The target is an integron cassette Hfx-Cass5 domain-containing protein from Gammaproteobacteria.

Target sequence: MANNTLQINKLDGSLTIKNHPIVLKKGTTKEQISSVLTELYRSNIDYKNGTEWLFFEDIEFSDSPCTLGLYIDNNALTQIKLNIIPAHLDRSSAGWASDKSVDEAVLMALIEYRIQLARPFKEGKEVFNWGLVWCLPDYKRAEMNSGIKYK

Starting minibinder: MSRKEFAKEKFEEFRDLVKKVKKKGELTKLEKNKAKFYLKAIGFFLAENEKAEKFFYKAAALVNKATKNNIKPLLEVYKEAEKKLKEYLN

The predicted pose of the binder on its target:
Amino acid sequence: MANNTLQINKLDGSLTIKNHPIVLKKGTTKEQISSVLTELYRSNIDYKNGTEWLFFEDIEFSDSPCTLGLYIDNNALTQIKLNIIPAHLDRSSAGWASDKSVDEAVLMALIEYRIQLARPFKEGKEVFNWGLVWCLPDYKRAEMNSGIKYK
Amino acid sequence: MSRKEFAKEKFEEFRDLVKKVKKKGELTKLEKNKAKFYLKAIGFFLAENEKAEKFFYKAAALVNKATKNNIKPLLEVYKEAEKKLKEYLN
Repeated sequence: MANNTLQINKLDGSLTIKNHPIVLKKGTTKEQISSVLTELYRSNIDYKNGTEWLFFEDIEFSDSPCTLGLYIDNNALTQIKLNIIPAHLDRSSAGWASDKSVDEAVLMALIEYRIQLARPFKEGKEVFNWGLVWCLPDYKRAEMNSGIKYK
Repeated sequence: MSRKEFAKEKFEEFRDLVKKVKKKGELTKLEKNKAKFYLKAIGFFLAENEKAEKFFYKAAALVNKATKNNIKPLLEVYKEAEKKLKEYLN
């Protein structure tokens, strides 16, 4: 049926998730997030200093399952983390954790960023007047390192 | 490896996938996702030619018309993709 598709607004870097009435942008509060995204929430990392990561799943980006991280600093969203689980890779094989599988996950996300943000992403990042978007391999963790940092 | 060489490599992977699917007459969800990825990757590697990039992104979307027991849309996409790749590599 309908998937909780994540989209990024190229004009301001805000995020929407289909079926959920929220616009995630610089300054969005934890309360605003909690009131709408409870069913997608999975975990957090609370640093006990006014900052924390909130992690959400059951979201789709680039035709693939996605983990979405929202970094809250003094009750305000300042950064996004994205990690896709590439739908084109066989997760039951040892090969899905290889450097090649990391490269393909990065490529799959870069293609979607290029489509949605209308920018080249030639070096795995782009600078906008509203923030920085990056999508790079992390071979040590066998995953992609991708996100948005708002200005 | 050049961007055109990467595109050709992804097309060869797409071709191998289509041959396997055609032989068994059935398309799994994983195979459908692979086909869409290969076509998008070709478009990305050919992106200095905007017309080529858009063609292959559209081709990937058309793969969605194929289902487990109806692989005809995938075969049609393959036929057109092969033709257009030859044009864009020249």

Nothing here is measured: every structure and every effect on binding is a prediction.

The starting minibinder is the reference until a design surpasses it. What does F37K do, given that Phe37, on the binder's second helix, rests against the target's His88, Glu104, Leu107 and Met108? The design is far less likely to bind, by the model, which finds no reliable placement for it. A charged, flexible lysine is probably a poor substitute for a ring covering a largely nonpolar surface.

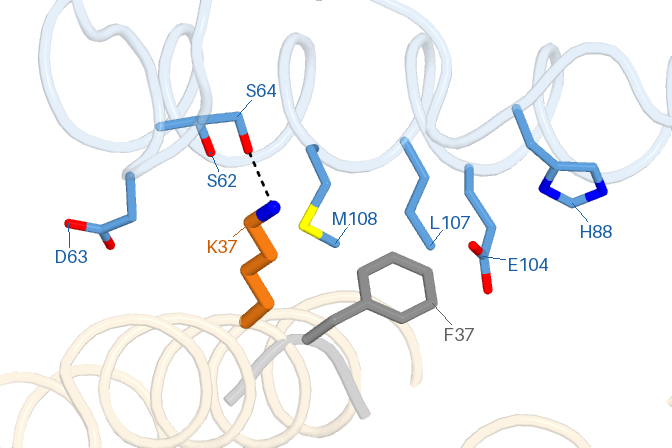
F37K, with the old side chain gray, the new one orange and target residues, including His88, Glu104, Leu107 and Met108, blue. Here and below, any dashes link polar atoms that lie close in one sampled model; the description keeps to bonds found in a majority of the models.

Binder Asn33, a turn earlier, lies against the target's Ala87 and His88 and hydrogen-bonds to the Ala87 backbone. How does N33Q fare? The modelled interaction gets weaker. Gln33 only grazes target Asp63 and Ala87, and binder Lys34 loses its hydrogen bond to the target's His88 backbone. The longer amide seems to fit this spot less well.

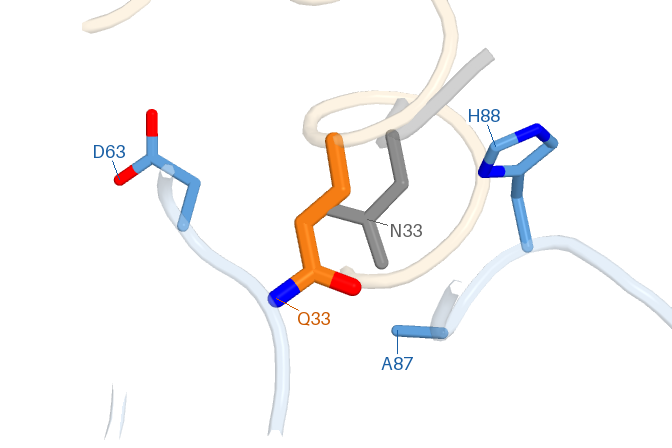
N33Q beside target Asp63, Ala87 and His88.

What follows from L30S+K34L+F37L+E53D? Binder Leu30, Lys34 and Phe37 all touch the target's His88, while Glu53, on the third helix, forms a salt bridge with target Arg114. The combination is computed to be strongly unfavorable, and no dependable complex emerges. Losing the Phe37 ring is a plausible cause, but the edits cannot be judged separately.

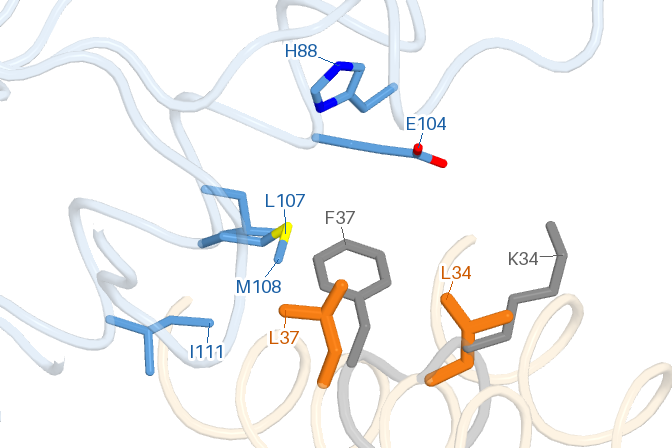
F37L and K34L near target His88, Glu104, Leu107, Met108 and Ile111.

What if F37Q puts a neutral amide where the binder's ring meets target Leu107 and Met108? By the model, binding becomes less likely. The binder shifts: Gln37 touches target Met108 and hydrogen-bonds to Ser64 and the Asp63 backbone, while binder Lys10 loses its salt bridge to target Glu104. The new polar contacts apparently cannot make up for the ring's broad packing.

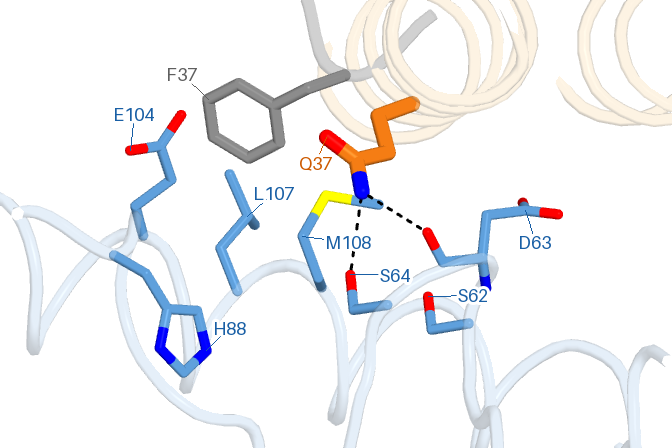
F37Q among target Asp63, Ser64, Leu107 and Met108.

Lys40, on the binder's second helix, pairs with Asp63 in a target loop and leans on Ile111 in a target helix. What is the effect of K40L? It is computed to be unfavorable. Leu40 still meets Ile111 but cannot form the salt bridge, which suggests that the charge matters as well as the packing.

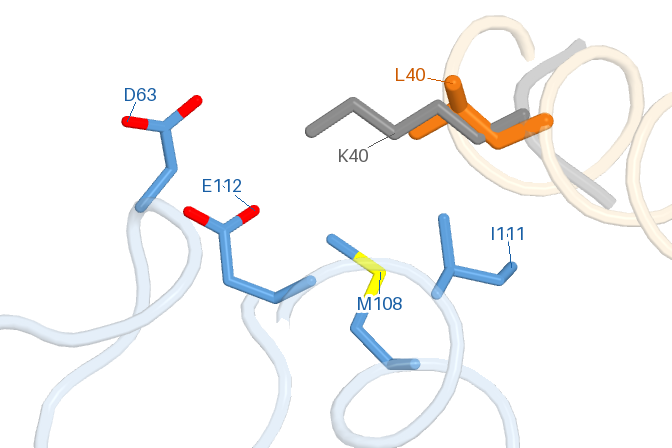
K40L with target Asp63 and Ile111.

How does Y57D play out, when Tyr57 on the binder's third helix covers the target's Ile111 and Ile115? The modelled interaction gets much weaker. Asp57 makes no lasting contact, and a new salt bridge from binder Glu13 to target Lys100 does not compensate. A short, charged side chain presumably leaves these greasy isoleucines uncovered.

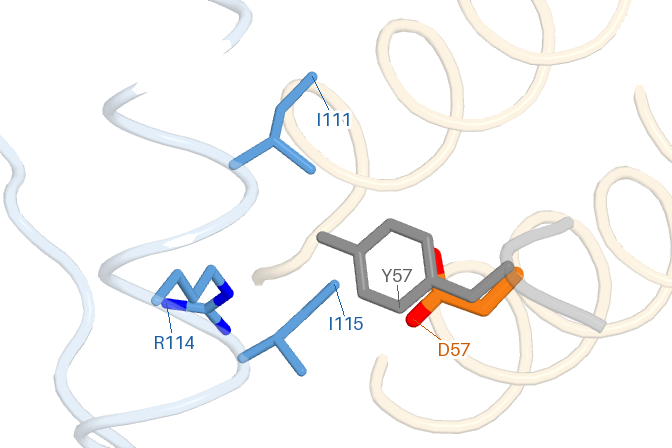
Y57D facing target Ile111, Arg114 and Ile115.

Leu30, early in the binder's second helix, touches target His88, Leu89 and Asp90. What does L30S do alone? The computed outlook is essentially unchanged, and the reference stays. Ser30 just brushes target Ala87 and His88, and binder Asn33 stops packing against them, so this packing appears dispensable.

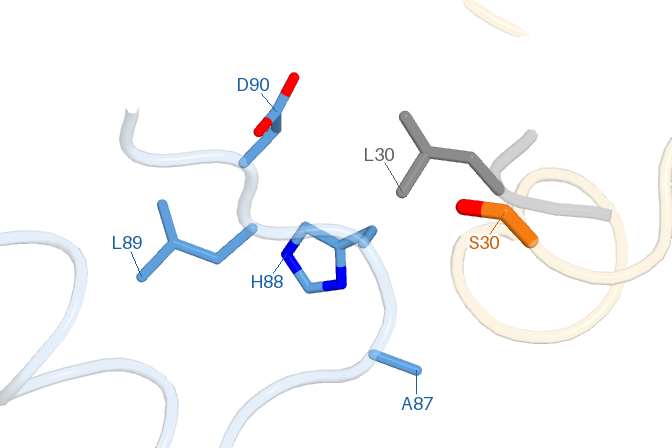
L30S next to target Ala87, His88, Leu89 and Asp90.

On the binder's first helix, Lys10 forms a salt bridge with target Glu104. What happens when K10E reverses its charge? The model makes binding far less likely. Glu10 holds no stable contact with the target. With binder Glu13 already near Glu104, another acid probably turns attraction into repulsion.

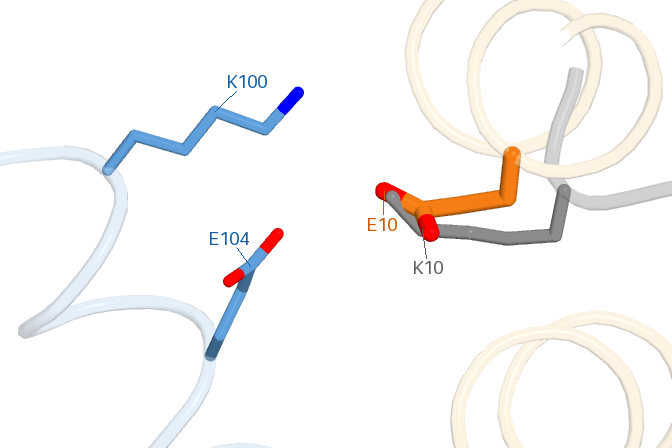
K10E near target Lys100 and Glu104.

Binder Lys34 lies against the target's His88 and hydrogen-bonds to its backbone. What comes of K34R, which keeps the charge? The modelled interaction gets stronger, and this design becomes the reference. Arg34 forms a salt bridge with target Glu104, and binder Phe37 now also reaches target Ile111, although binder Leu30 lets go of target Leu89 and Asp90. Arginine's longer reach and broad charged tip likely suit the glutamate better.

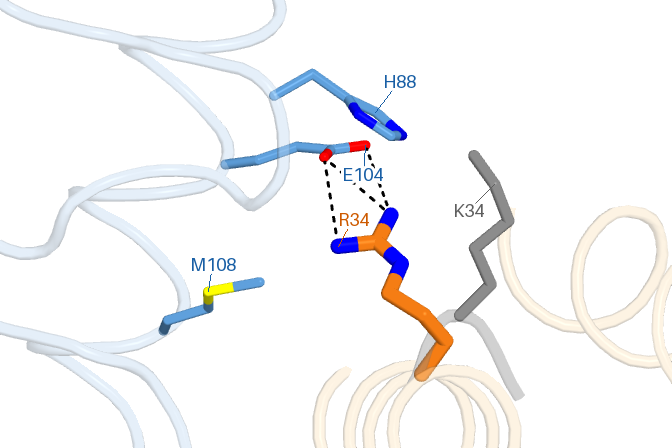
K34R with target His88, Glu104 and Met108.

Asn69 sits in a binder loop with no consistent target contact. How does N69K turn out? It is computed to be highly unfavorable. Lys69 does not engage the target either. Elsewhere, binder Phe6 meets target Leu107 and binder Lys10 comes near the like-charged target Lys100, but the contacts do not clearly explain so large a loss.

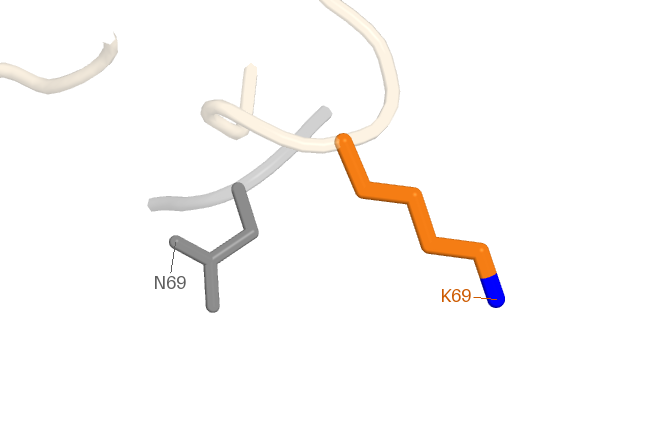
N69K, with no target residue close enough to draw.

What is the result of F6K+K23E+L30K+I42V? Binder Phe6 and Lys23, on the first helix, and Ile42, on the second, have no regular target partner, and Leu30 now only skims target Ala87. This design is more likely to bind, by the model, and takes over as the reference, carrying these edits along with K34R. None of the new side chains contacts the target steadily, so the gain is unexplained and no single edit can claim it.

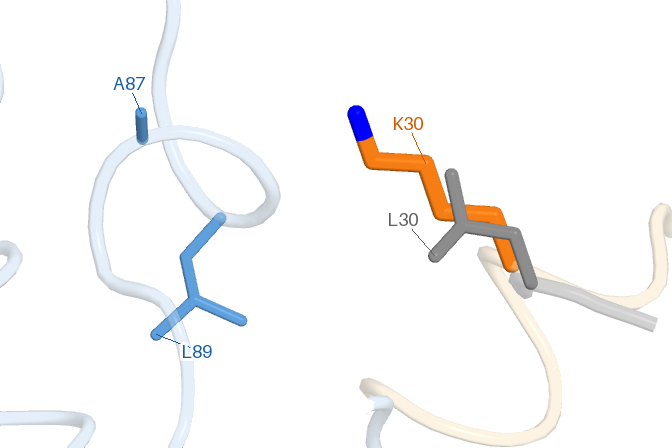
L30K near target Ala87 and Leu89.

Binder Arg34 and Lys40 pair with target Glu104 and Asp63, while binder Phe45 and Tyr57 rest on target Leu107 and Ile115, respectively. Where does R34K+K40S+F45Y+Y57F lead? The modelled interaction weakens. Tyr45 and Phe57 keep their partners and Ser40 touches target Ile111, but the salt bridges at positions 34 and 40 vanish. Their loss is the likeliest cause, in line with the earlier single edits there.

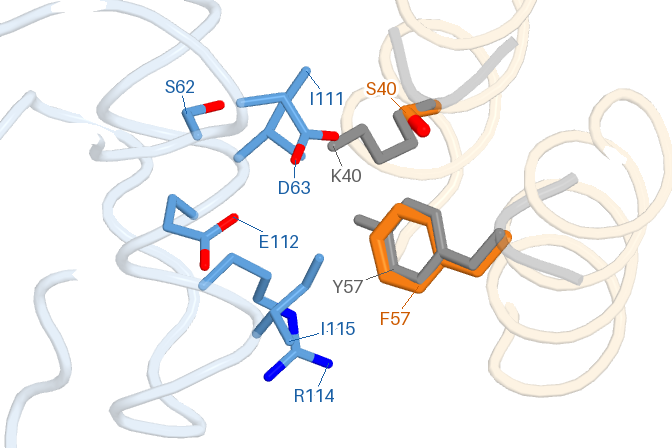
K40S and Y57F with target Asp63, Ile111 and Ile115.

Lys29, on the binder's second helix, makes only glancing contact with target Asn3 and Glu60. What about K29L? The model rates binding about as likely as before, and the edit is not kept. Leu29 has no persistent partner, so the lysine probably contributed little.

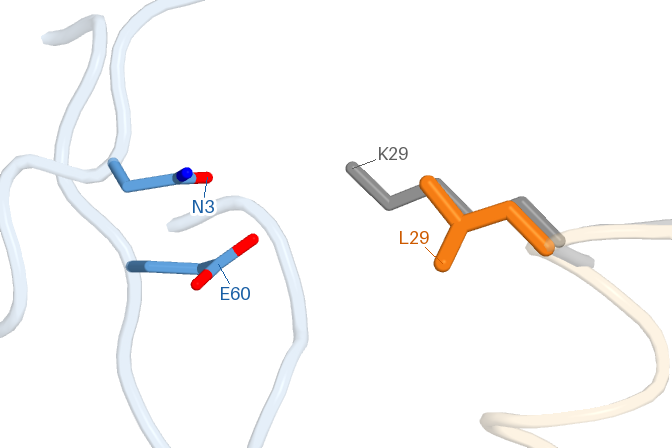
K29L near target Asn3 and Glu60.

Ala41, on the same binder helix, sits at the edge of contact with target Leu107 and Ile111. How does A41E change things? Binding becomes much less likely, by the model. Glu41 presses on Leu107, while binder Phe45 loses Leu107 and binder Phe37 loses Ile111. The larger, charged side chain seems to intrude on a nonpolar patch and unseat its neighbors.

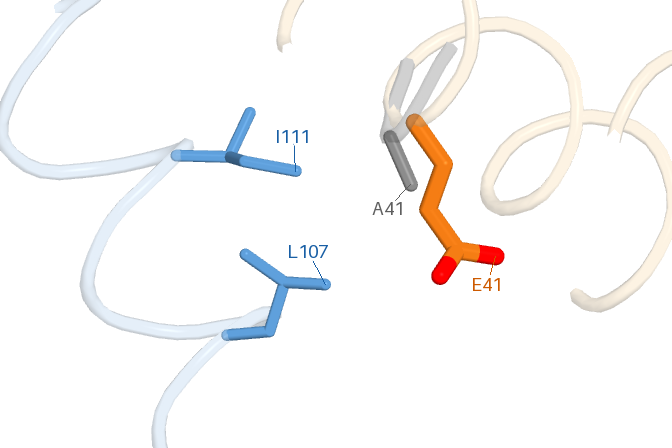
A41E opposite target Leu107 and Ile111.

Binder Phe44 spans the target's Leu107, Leu110, Ile111 and Arg114. What does the smaller but still hydrophobic side chain of F44L bring? The edit is computed to be unfavorable. Leu44 retains Ile111 and Arg114 but misses both target leucines, suggesting that this site needs the breadth of a ring.

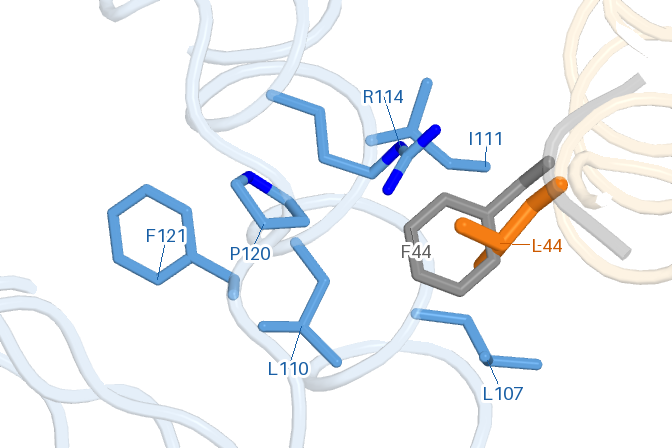
F44L against target Leu107, Leu110, Ile111 and Arg114.

How does R34K+K40M+F44Y+E53P fare? It alters binder Phe44, on that same patch, along with binder Arg34, Lys40 and Glu53, the partners of target Glu104, Asp63 and Arg114. The modelled interaction becomes far weaker. Tyr44 preserves the ring's packing and adds a hydrogen bond to the target's Phe121 backbone, and Met40 touches target Ile111, but the edited salt bridges are all gone. Their loss probably dominates, and proline may also strain the third helix; the tyrosine's own effect is unknown.

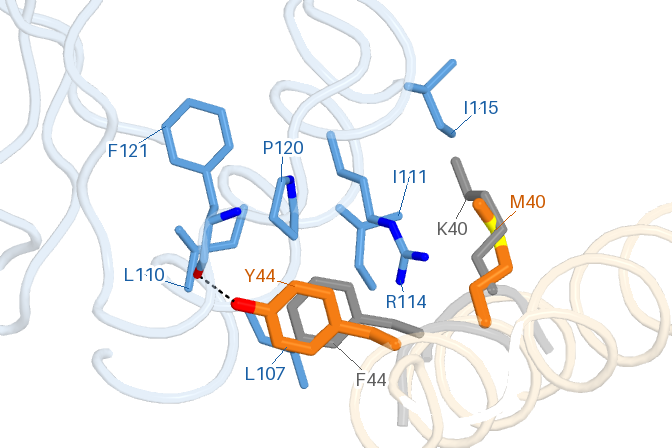
F44Y and K40M with target Leu107, Leu110, Ile111, Arg114 and Phe121.

Binder Glu53 forms a salt bridge with target Arg114. What happens when E53Q keeps its shape but removes its charge? The model finds the design less likely to bind. Gln53 scarcely reaches Arg114, and a new hydrogen bond from binder Asn33 to the target's Asp63 backbone does not offset this. The negative charge appears to be what holds the arginine.

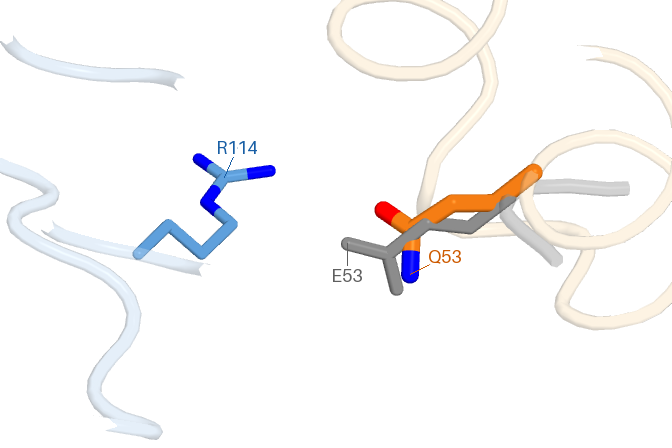
E53Q beside target Arg114.

The best design overall carries F6K+K23E+L30K+K34R+I42V. By the model, it is far more likely to bind than the starting minibinder, and its interface is predicted with confidence.

Final sequence: MSRKEKAKEKFEEFRDLVKKVKEKGELTKKEKNRAKFYLKAVGFFLAENEKAEKFFYKAAALVNKATKNNIKPLLEVYKEAEKKLKEYLN

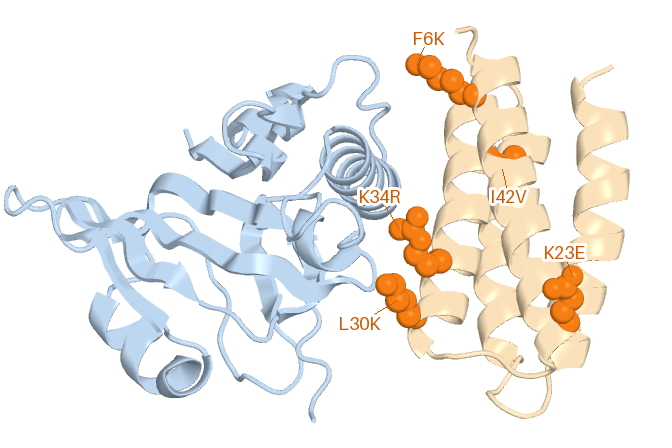
The whole final complex, with the target pale blue, the binder pale orange and side chains that differ from the start as orange spheres.

The predictions favor a binder that covers the target's helical patch of Leu107, Met108, Leu110, Ile111 and Ile115 with aromatic rings: Phe37, Phe44 and Tyr57, joined by Phe45, with a small alanine among them at position 41. Around that patch they favor matched charges, with binder Arg34 facing target Glu104, binder Lys36 and Lys40 facing target Asp63, and binder Glu53 facing target Arg114. At binder position 33 asparagine is preferred to glutamine, while positions 29 and 30 appear tolerant.

The predictions argue against shrinking the rings at binder positions 37, 44 and 57, putting a charge at 37, 41 or 57, or removing the charge at 40 or 53. They also disfavor an acid at position 10, near the target's Glu104, and, for reasons the contacts leave unclear, lysine in place of the binder's loop residue Asn69.